# Fitting a helical minibinder to sirohydrochlorin cobaltochelatase

A site that mixes aromatic rings, charged side chains and exposed loop backbone poses a problem of balance: a binder must cover the nonpolar surface while compensating any polar groups it removes from water. Here such a site belongs to sirohydrochlorin cobaltochelatase from Betaproteobacteria, and the binder is a helical protein of 94 residues. All structures and effects on binding are computed rather than measured, reflecting a structure prediction model's assessment of the interface.

Target sequence: MKTRAIVLFAHGARDPRWAEPFNKITERLQSVLIDEEVRLCFLELMKPSLTDTVADIAYLGFKEITIVPLFMAQGGHLREDLPKILAQLREHHPEVKFHQTSAIGDAPELLDAIAQWVINTTRS

Starting binder sequence: SLSQEQGEALVEALWIYAGEVAAEEEEEGGEDTEEDMDEFEREMYEAIRRFWRARDRLSDDDNEEFNRILEEFFRESMRIIERFRRRMRERRRR

Predicted starting complex, target first:
């Protein structure tokens, strides 16, 4: 039975179609990570929220939640605010172990892809 | 060399970045930004939709065409983002 969840966390936007590229990521992960619960949630403007998603997952009895911020920049407000949000989540769900990945902008694999793109684009 | 999987990851990364740009500019732009925000979101959605439709028609080993549609997506998206940032800056100068 699944006991671990992965929560993709994005900003959100006014147009509900904005979620479609994130849904594409989520579906790809669900097809590969068959033993884990994969969810997509948003900081604002779109549902579900991070808080509601975590509450639902905790209610279902999951013991581990990994939060994956789909953010490029380590912007000041997100960098300062996310630890506070996680602290509140830990307080409200003491039986759940929370992990957080770095933001995608810090991922070595993404940096490698960017470097390859630059090399590829500047060749003639 | 850039794999198609890496290229697709870069497309999603640019999408994520575009969302952050929109959020930043809305916060700094104040009132009366809704029309510019709606137009930006529509244009970005059209750009990424165009990329994925073209990608879906490609075979997995057509790397030359994949790189072409990837470059087109980035060029179009950056133009949209730059225009949006310029329009929002001009609003703040009012």
């Amino acid at each position: 039975m699944k006991t671990r969840a992965i929560v993709l966390f994005a900003h959100g936007a006014r147009d509900p179609r904005w979620a479609e590229p994130f849904n594409k990521i989520t579906e790809r992960l669900q097809s590969v990570l068959i033993d884990e619960e994969v969810r997509l949630c948003f900081l604002e403007l779109m549902k579900p929220s991070l808080t509601d998603t975590v509450a639902d997952i905790a209610y279902l009895g999951f013991k581990e939640i990994t939060i994956v911020p789909l953010f490029m920049a380590q912007g000041g407000h997100l960098r300062e605010d996310l630890p506070k949000i996680l602290a509140q989540l830990r307080e409200h769900h003491p039986e759940v172990k929370f992990h957080q990945t770095s933001a995608i902008g810090d991922a070595p694999e993404l940096l490698d892809a960017i470097a390859q793109w630059v090399i590829n684009t500047t060749r003639s | 060399s850039l794999s198609q999987e890496q290229g697709e990851a870069l497309v999603e990364a640019l999408w994520i970045y575009a969302g952050e740009v929109a959020a930043e500019e809305e916060e700094e732009g104040g009132e009366d930004t809704e029309e510019d925000m709606d137009e930006f979101e529509r244009e970005m959605y059209e750009a990424i939709r165009r990329f994925w439709r073209a990608r879906d028609r490609l075979s997995d080993d057509d790397n030359e065409e994949f790189n072409r549609i990837l470059e087109e997506f980035f060029r179009e998206s950056m133009r949209i983002i730059e225009r949006f940032r310029r329009r929002m800056r001009e609003r703040r100068r009012r």

Binder helix 1 lies across target W18, F22, M72 and A113, helix 2 meets the target stretch from R14 to K24, and helix 3 touches target W117. Each candidate introduces mutations into the working design, the best binder so far, and is compared with it.

## 1. E34→D and R42→E

Binder E34, in helix 2, rests against target R14 and forms a salt bridge with it, while binder R42 has no consistent partner. With both mutations, predicted binding is stronger, and this candidate becomes the working design. The shorter D34 keeps the bridge, and E42 forms another with target R17. Better charge pairing is a plausible cause, though neither mutation is tested alone.

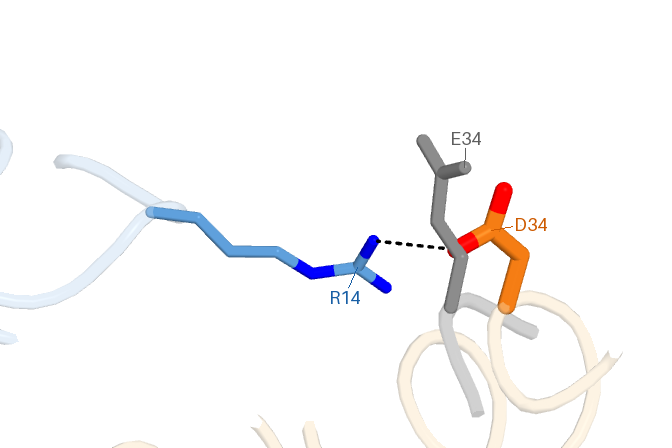
Binder E34→D beside target R14, with the old side chain gray, the new one orange and the target residue blue. In every panel, a dashed line is a polar contact in that particular model; the text follows the consensus of the predictions, so the two can differ.

## 2. I16→M and A23→T

In helix 1, I16 contacts target P21, F22 and M72, and A23 touches target H11. The pair weakens predicted binding and is discarded. M16 additionally reaches target I25 and T23 hydrogen bonds to the backbone of target G12, but contacts with target Q116 and W18 are lost elsewhere. The new side chains may shift how the helix sits.

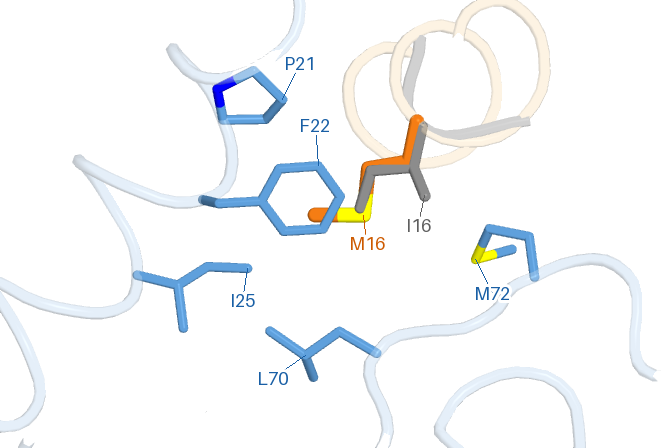
Binder I16→M among target P21, F22, I25, L70 and M72.

## 3. E20→D

Binder E20, in helix 1, lies against target F71 and M72 and hydrogen bonds to the backbone of M72 and A73. Predicted binding is far weaker with aspartate, so glutamate stays. The model finds no reliable placement for this candidate. Since the charge is unchanged, the likely problem is reach: aspartate is shorter by one methylene group.

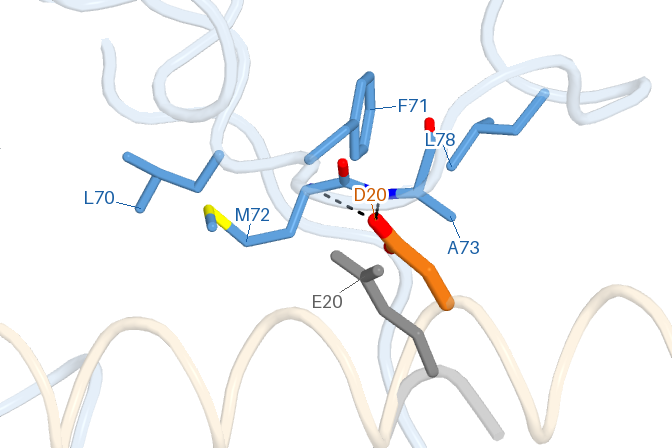
Binder E20→D near target F71, M72 and A73.

## 4. E41→R

Helix 2 residue E41 touches target R14, D15 and W18, forming a salt bridge with R14 despite the nearby negative charge of D15. Reversing its charge makes predicted binding far weaker, and the mutation is rejected. No dependable structure emerges, but a long, positive side chain may be repelled by target R14 and R17.

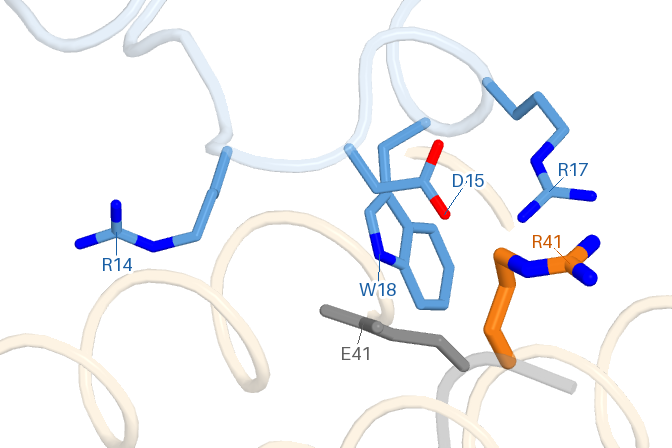
Binder E41→R with target R14, D15, R17 and W18.

## 5. E20→A and Y45→F

Binder E20 bonds to the backbone of target M72 and A73, while binder Y45 leans on target R17. This candidate shows far weaker predicted binding and is set aside. A20 merely touches target M72, and F45 contacts target D15, R17 and W18. Losing the backbone hydrogen bonds is a likely cost, although removing the tyrosine hydroxyl could also contribute.

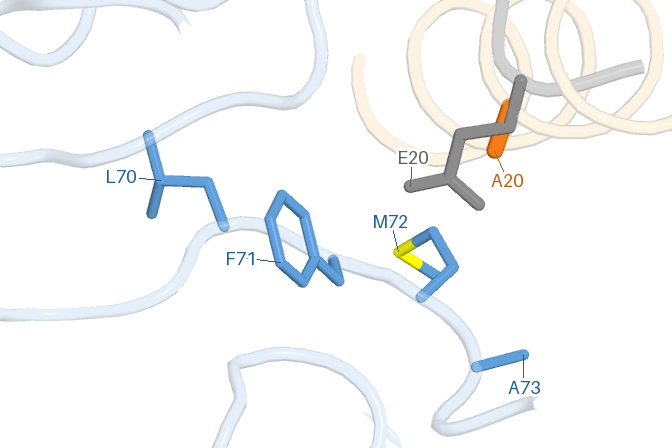
Binder E20→A beside target L70, F71, M72 and A73.

## 6. G19→M and I48→L

G19 in helix 1 only grazes target A13 and W18, and I48 in helix 2 makes no lasting contact. Predicted binding strengthens, and both mutations are carried forward. M19 nestles against target H11, G12, W18 and F22, while L48 meets target P21. Flexible methionine probably fills space that glycine leaves empty, but leucine may share the credit.

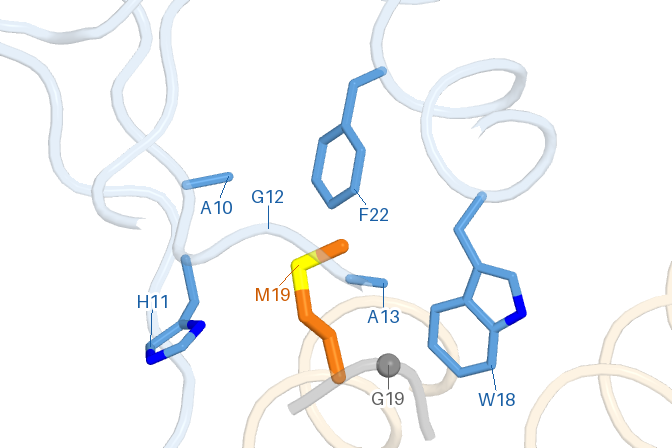
Binder G19→M among target H11, G12, W18 and F22.

## 7. E42→W and F74→L

Binder E42 pairs with target R17 close to target D15, and F74 in helix 3 rests on target W117. Together the mutations leave predicted binding far weaker, and neither is kept. The complex is too uncertain for contacts to be read. Exchanging a salt bridge for a bulky ring may be costly, as may shrinking the side chain at 74.

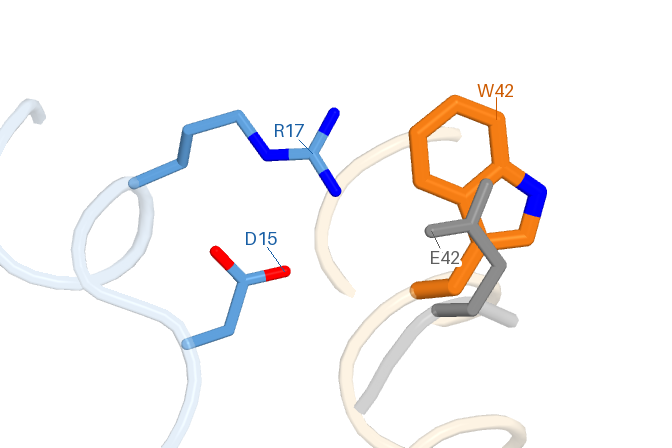
Binder E42→W near target D15 and R17.

## 8. W15→Y and E41→Y

W15 in helix 1 contacts target W18, P21 and F22 and hydrogen bonds to the W18 backbone. Binder E41 now bonds to the backbone of target R14 and D15. With two tyrosines, predicted binding is far weaker, so the working design stands. No trustworthy arrangement is obtained, leaving the contribution of each mutation unclear.

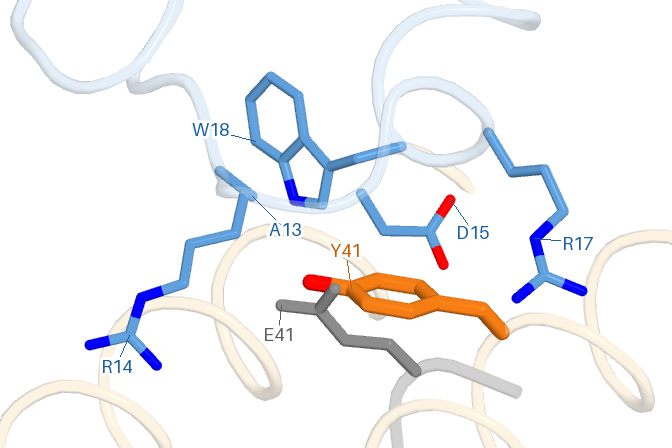
Binder E41→Y beside target R14, D15, R17 and W18.

## 9. A23→S

The methyl group of binder A23 sits against target H11. Serine gives weaker predicted binding, and alanine remains. S23 preserves the contact and even adds a hydrogen bond to H11. As may also hold for threonine in candidate 2, the new bond perhaps fails to repay the cost of taking a hydroxyl out of water.

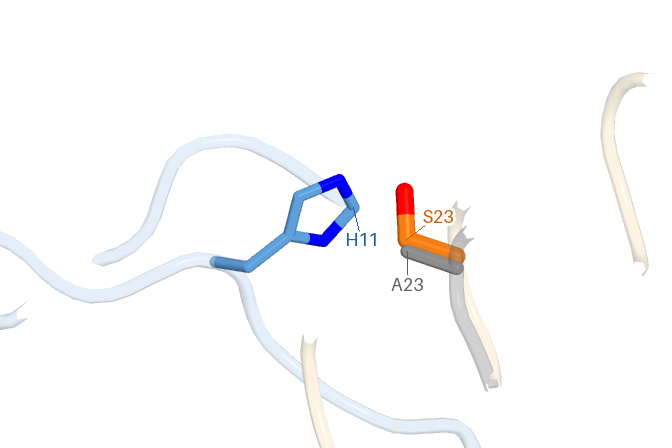
Binder A23→S next to target H11.

## 10. E41→Y

Binder E41, which touches target W18 and bonds to the backbone of target R14 and D15, is here the only residue changed. Predicted binding weakens, and the candidate is dropped. Y41 lies against target R17 and W18 without those bonds, and binder E26 and D38 lose salt bridges to target R14. The ring may disturb the charged network around this loop.

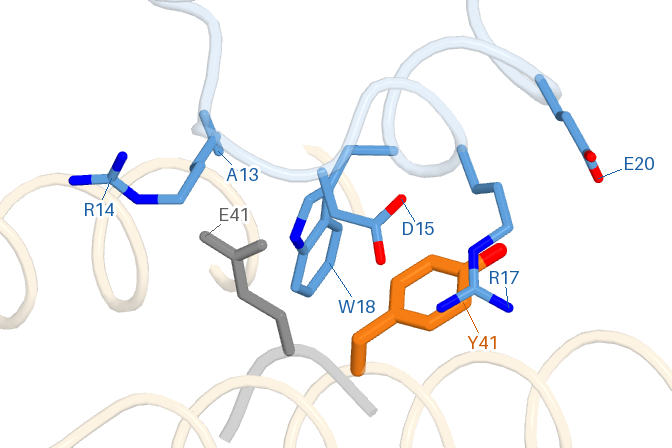
Binder E41→Y among target R14, D15, R17, W18 and E20.

## 11. S1→Q and M19→I

The binder's terminal S1 brushes target Q116, whereas M19 fits against target H11, G12, W18 and F22. The result is far weaker predicted binding, and both mutations are discarded. The model cannot settle on a bound arrangement. Isoleucine, branched near the backbone, may fit poorly where methionine extends, though an effect of Q1 cannot be excluded.

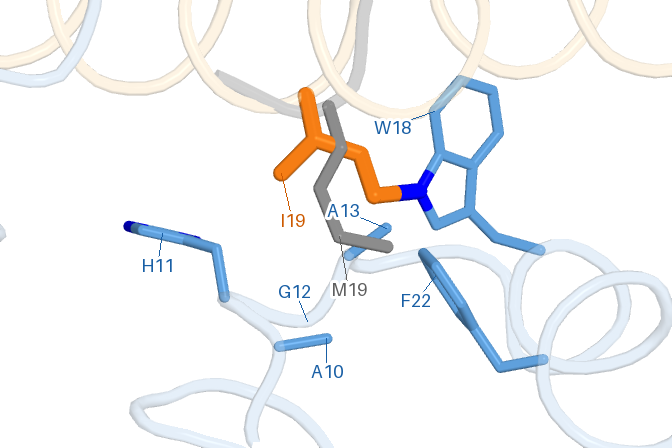
Binder M19→I with target H11, G12, W18 and F22.

## 12. A13→S and E20→D

In helix 1, A13 touches target M72 and L110, and E20 bonds to the backbone of target M72 and A73. Predicted binding becomes far weaker, leaving the working design unchanged. S13 retains alanine's neighbours, while D20 bonds to M72 but no longer to A73. This supports the inference that aspartate is too short; a hydroxyl in nonpolar surroundings may add to the cost.

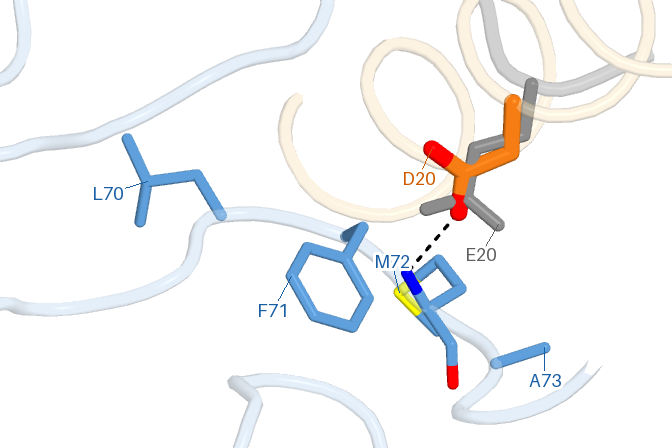
Binder E20→D alongside target L70, F71, M72 and A73.

## 13. E41→Q and Y45→W

Binder E41 engages the backbone of target R14 and D15, while Y45 touches target R17 and hydrogen bonds to target E20. For this pair, predicted binding is far weaker, and neither mutation is adopted. Q41 keeps the bond to D15 but loses R14; W45 keeps tyrosine's neighbours without its hydrogen bond. Lost polar contacts or the larger ring could be responsible.

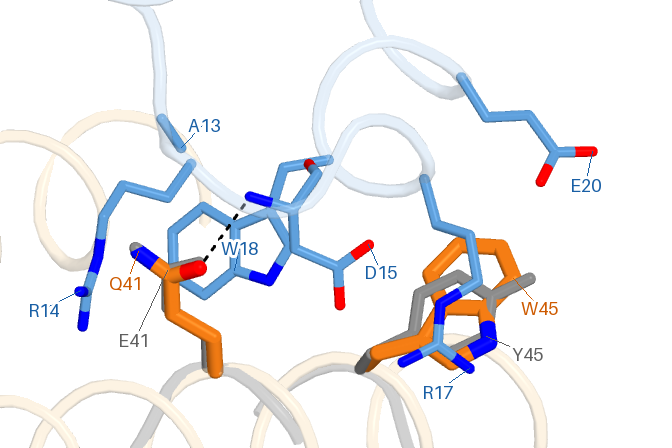
Binder E41→Q and Y45→W near target R14, D15, R17, W18 and E20.

## 14. E12→L

E12 in helix 1 lies against target P21 and I25. Leucine makes predicted binding stronger and enters the working design. L12 contacts target F22 instead, while binder I16 loses touch with target I104. The benefit probably comes from placing a hydrocarbon beside nonpolar residues, where a carboxylate is costly to bury.

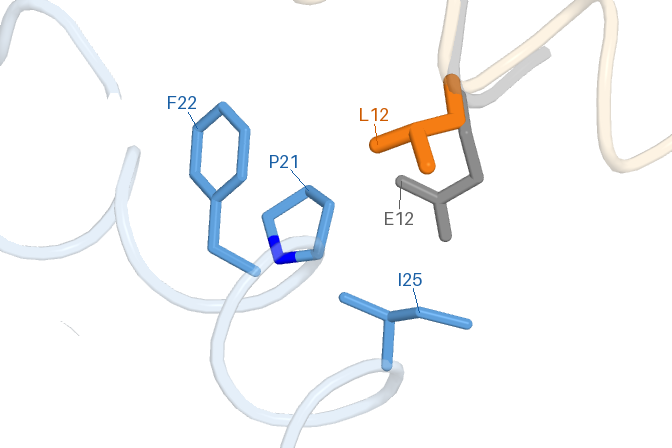
Binder E12→L beside target P21, F22 and I25.

## 15. E27→D and F74→L

E27 in helix 1 scarcely reaches target H77, and binder F74 now has no persistent target contact. Predicted binding is essentially unchanged, so the working design is retained. D27 hydrogen bonds to target H77 and L74 touches target W117. These additions bring no evident benefit, perhaps because they are peripheral.

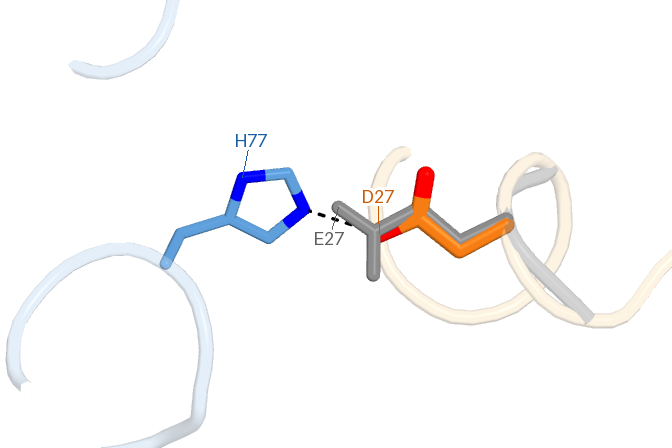
Binder E27→D next to target H77.

## 16. E41→I

Binder E41 contacts target W18 and bonds to the backbone of target R14 and D15, close to the D15 carboxylate. With isoleucine, predicted binding stays about level, and the mutation is not taken forward. I41 rests on target D15, R17 and W18. Nonpolar contact and relief of charge repulsion may offset the lost hydrogen bonds, without tyrosine's bulk or arginine's positive charge.

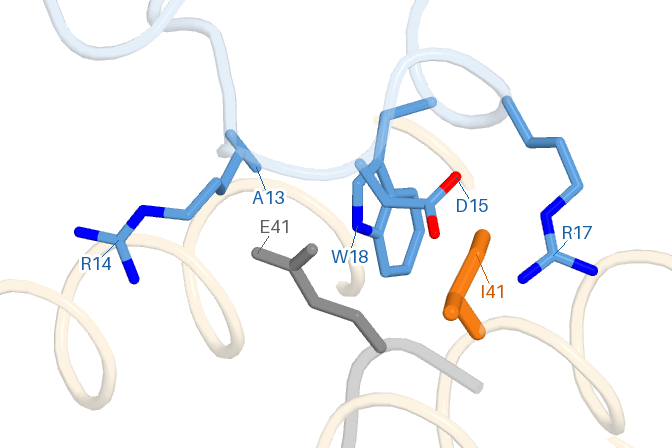
Binder E41→I among target R14, D15, R17 and W18.

## 17. W15→R

Binder W15 spans target W18, P21 and F22 and donates a hydrogen bond to the W18 backbone. Far weaker predicted binding follows, and tryptophan stays. R15 touches only W18 and lacks the hydrogen bond. A charged, flexible chain appears unable to replace the broad indole ring on this nonpolar patch.

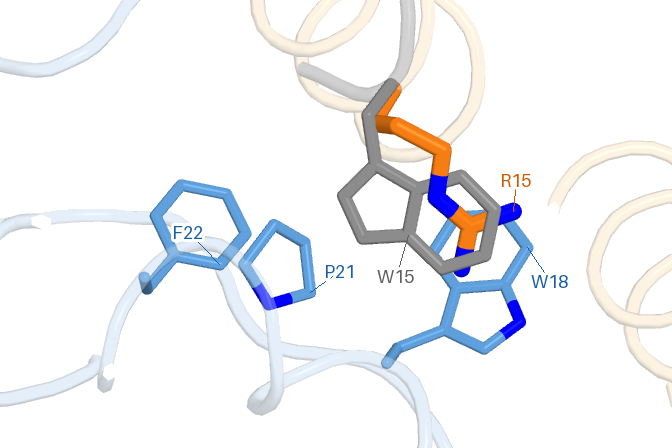
Binder W15→R with target W18, P21 and F22.

## 18. L12→M and E20→M

Binder L12 touches target F22, while binder E20 lies along target F71 and M72 and bonds to the loop backbone there. The two methionines yield weaker predicted binding and are not kept. M12 contacts target P21, F22 and I25; M20 preserves glutamate's packing but not its hydrogen bonds. That packing may explain why the loss is milder than with aspartate or alanine, although M12 complicates the comparison.

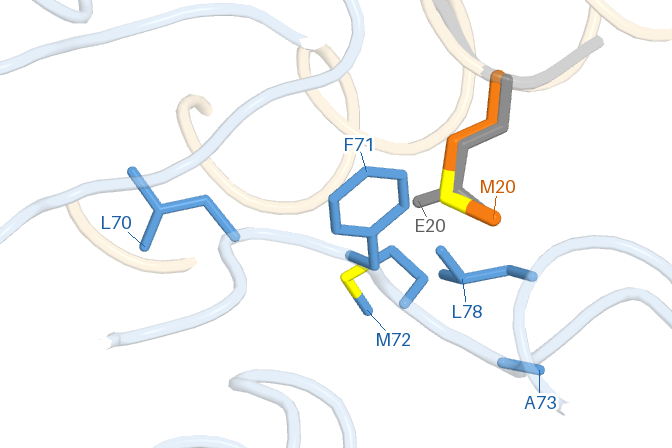
Binder E20→M near target F71, M72 and A73.

## 19. Y45→M and L48→Y

In helix 2, Y45 contacts target R17 and hydrogen bonds to target E20, and L48 touches target P21. Predicted binding is about the same, and the working design remains in place. M45 meets target R17 and W18, while Y48 covers target E20 and P21. The new packing may compensate for the missing hydrogen bond.

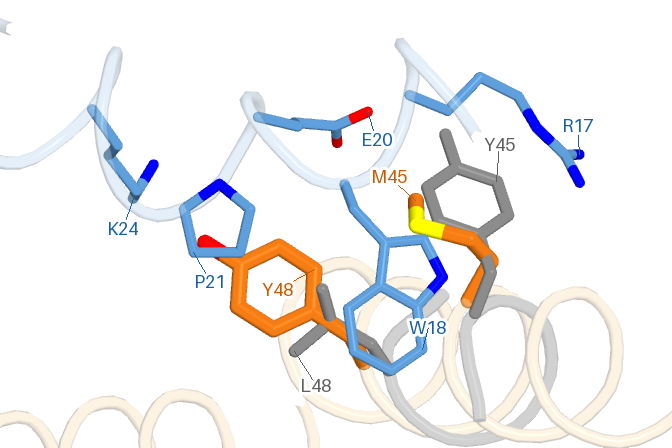
Binder Y45→M and L48→Y beside target R17, W18, E20, P21 and K24.

## The final design and the preferences of the site

The best design is candidate 14, which carries E12→L, G19→M, E34→D, R42→E and I48→L. Its interface is modelled with confidence, and its predicted binding is far stronger than that of the starting binder.

Final binder sequence: SLSQEQGEALVLALWIYAMEVAAEEEEEGGEDTDEDMDEFEEEMYEALRRFWRARDRLSDDDNEEFNRILEEFFRESMRIIERFRRRMRERRRR

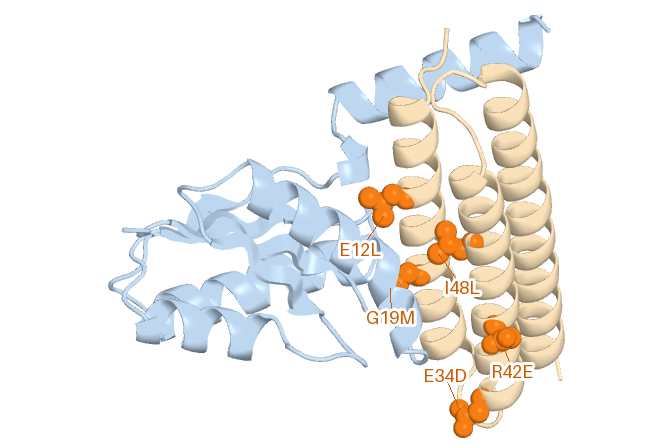
The final complex, with the target pale blue, the binder pale orange and side chains that differ from the start as orange spheres.

The predictions favor a nonpolar face on binder helix 1, directed at target W18, P21 and F22: leucine at 12, tryptophan at 15 and, on the evidence of paired mutations, methionine at 19. Beside this face, binder position 20 does best with glutamate, which is long enough to reach the backbone of both target M72 and A73. Alanine suits binder position 23, opposite target H11.

On helix 2, the favored design places acids at 34 and 42 against target R14 and R17. Binder position 41 accepts glutamate or isoleucine, and positions 45 and 48 accept tyrosine with leucine or methionine with tyrosine.

The predictions argue against arginine at binder positions 15 and 41, tyrosine at 41, a shortened side chain at 20 and a hydroxyl at 23. An extra hydrogen bond is not enough to strengthen predicted binding here; each side chain's length and polarity also need to suit the surface it meets.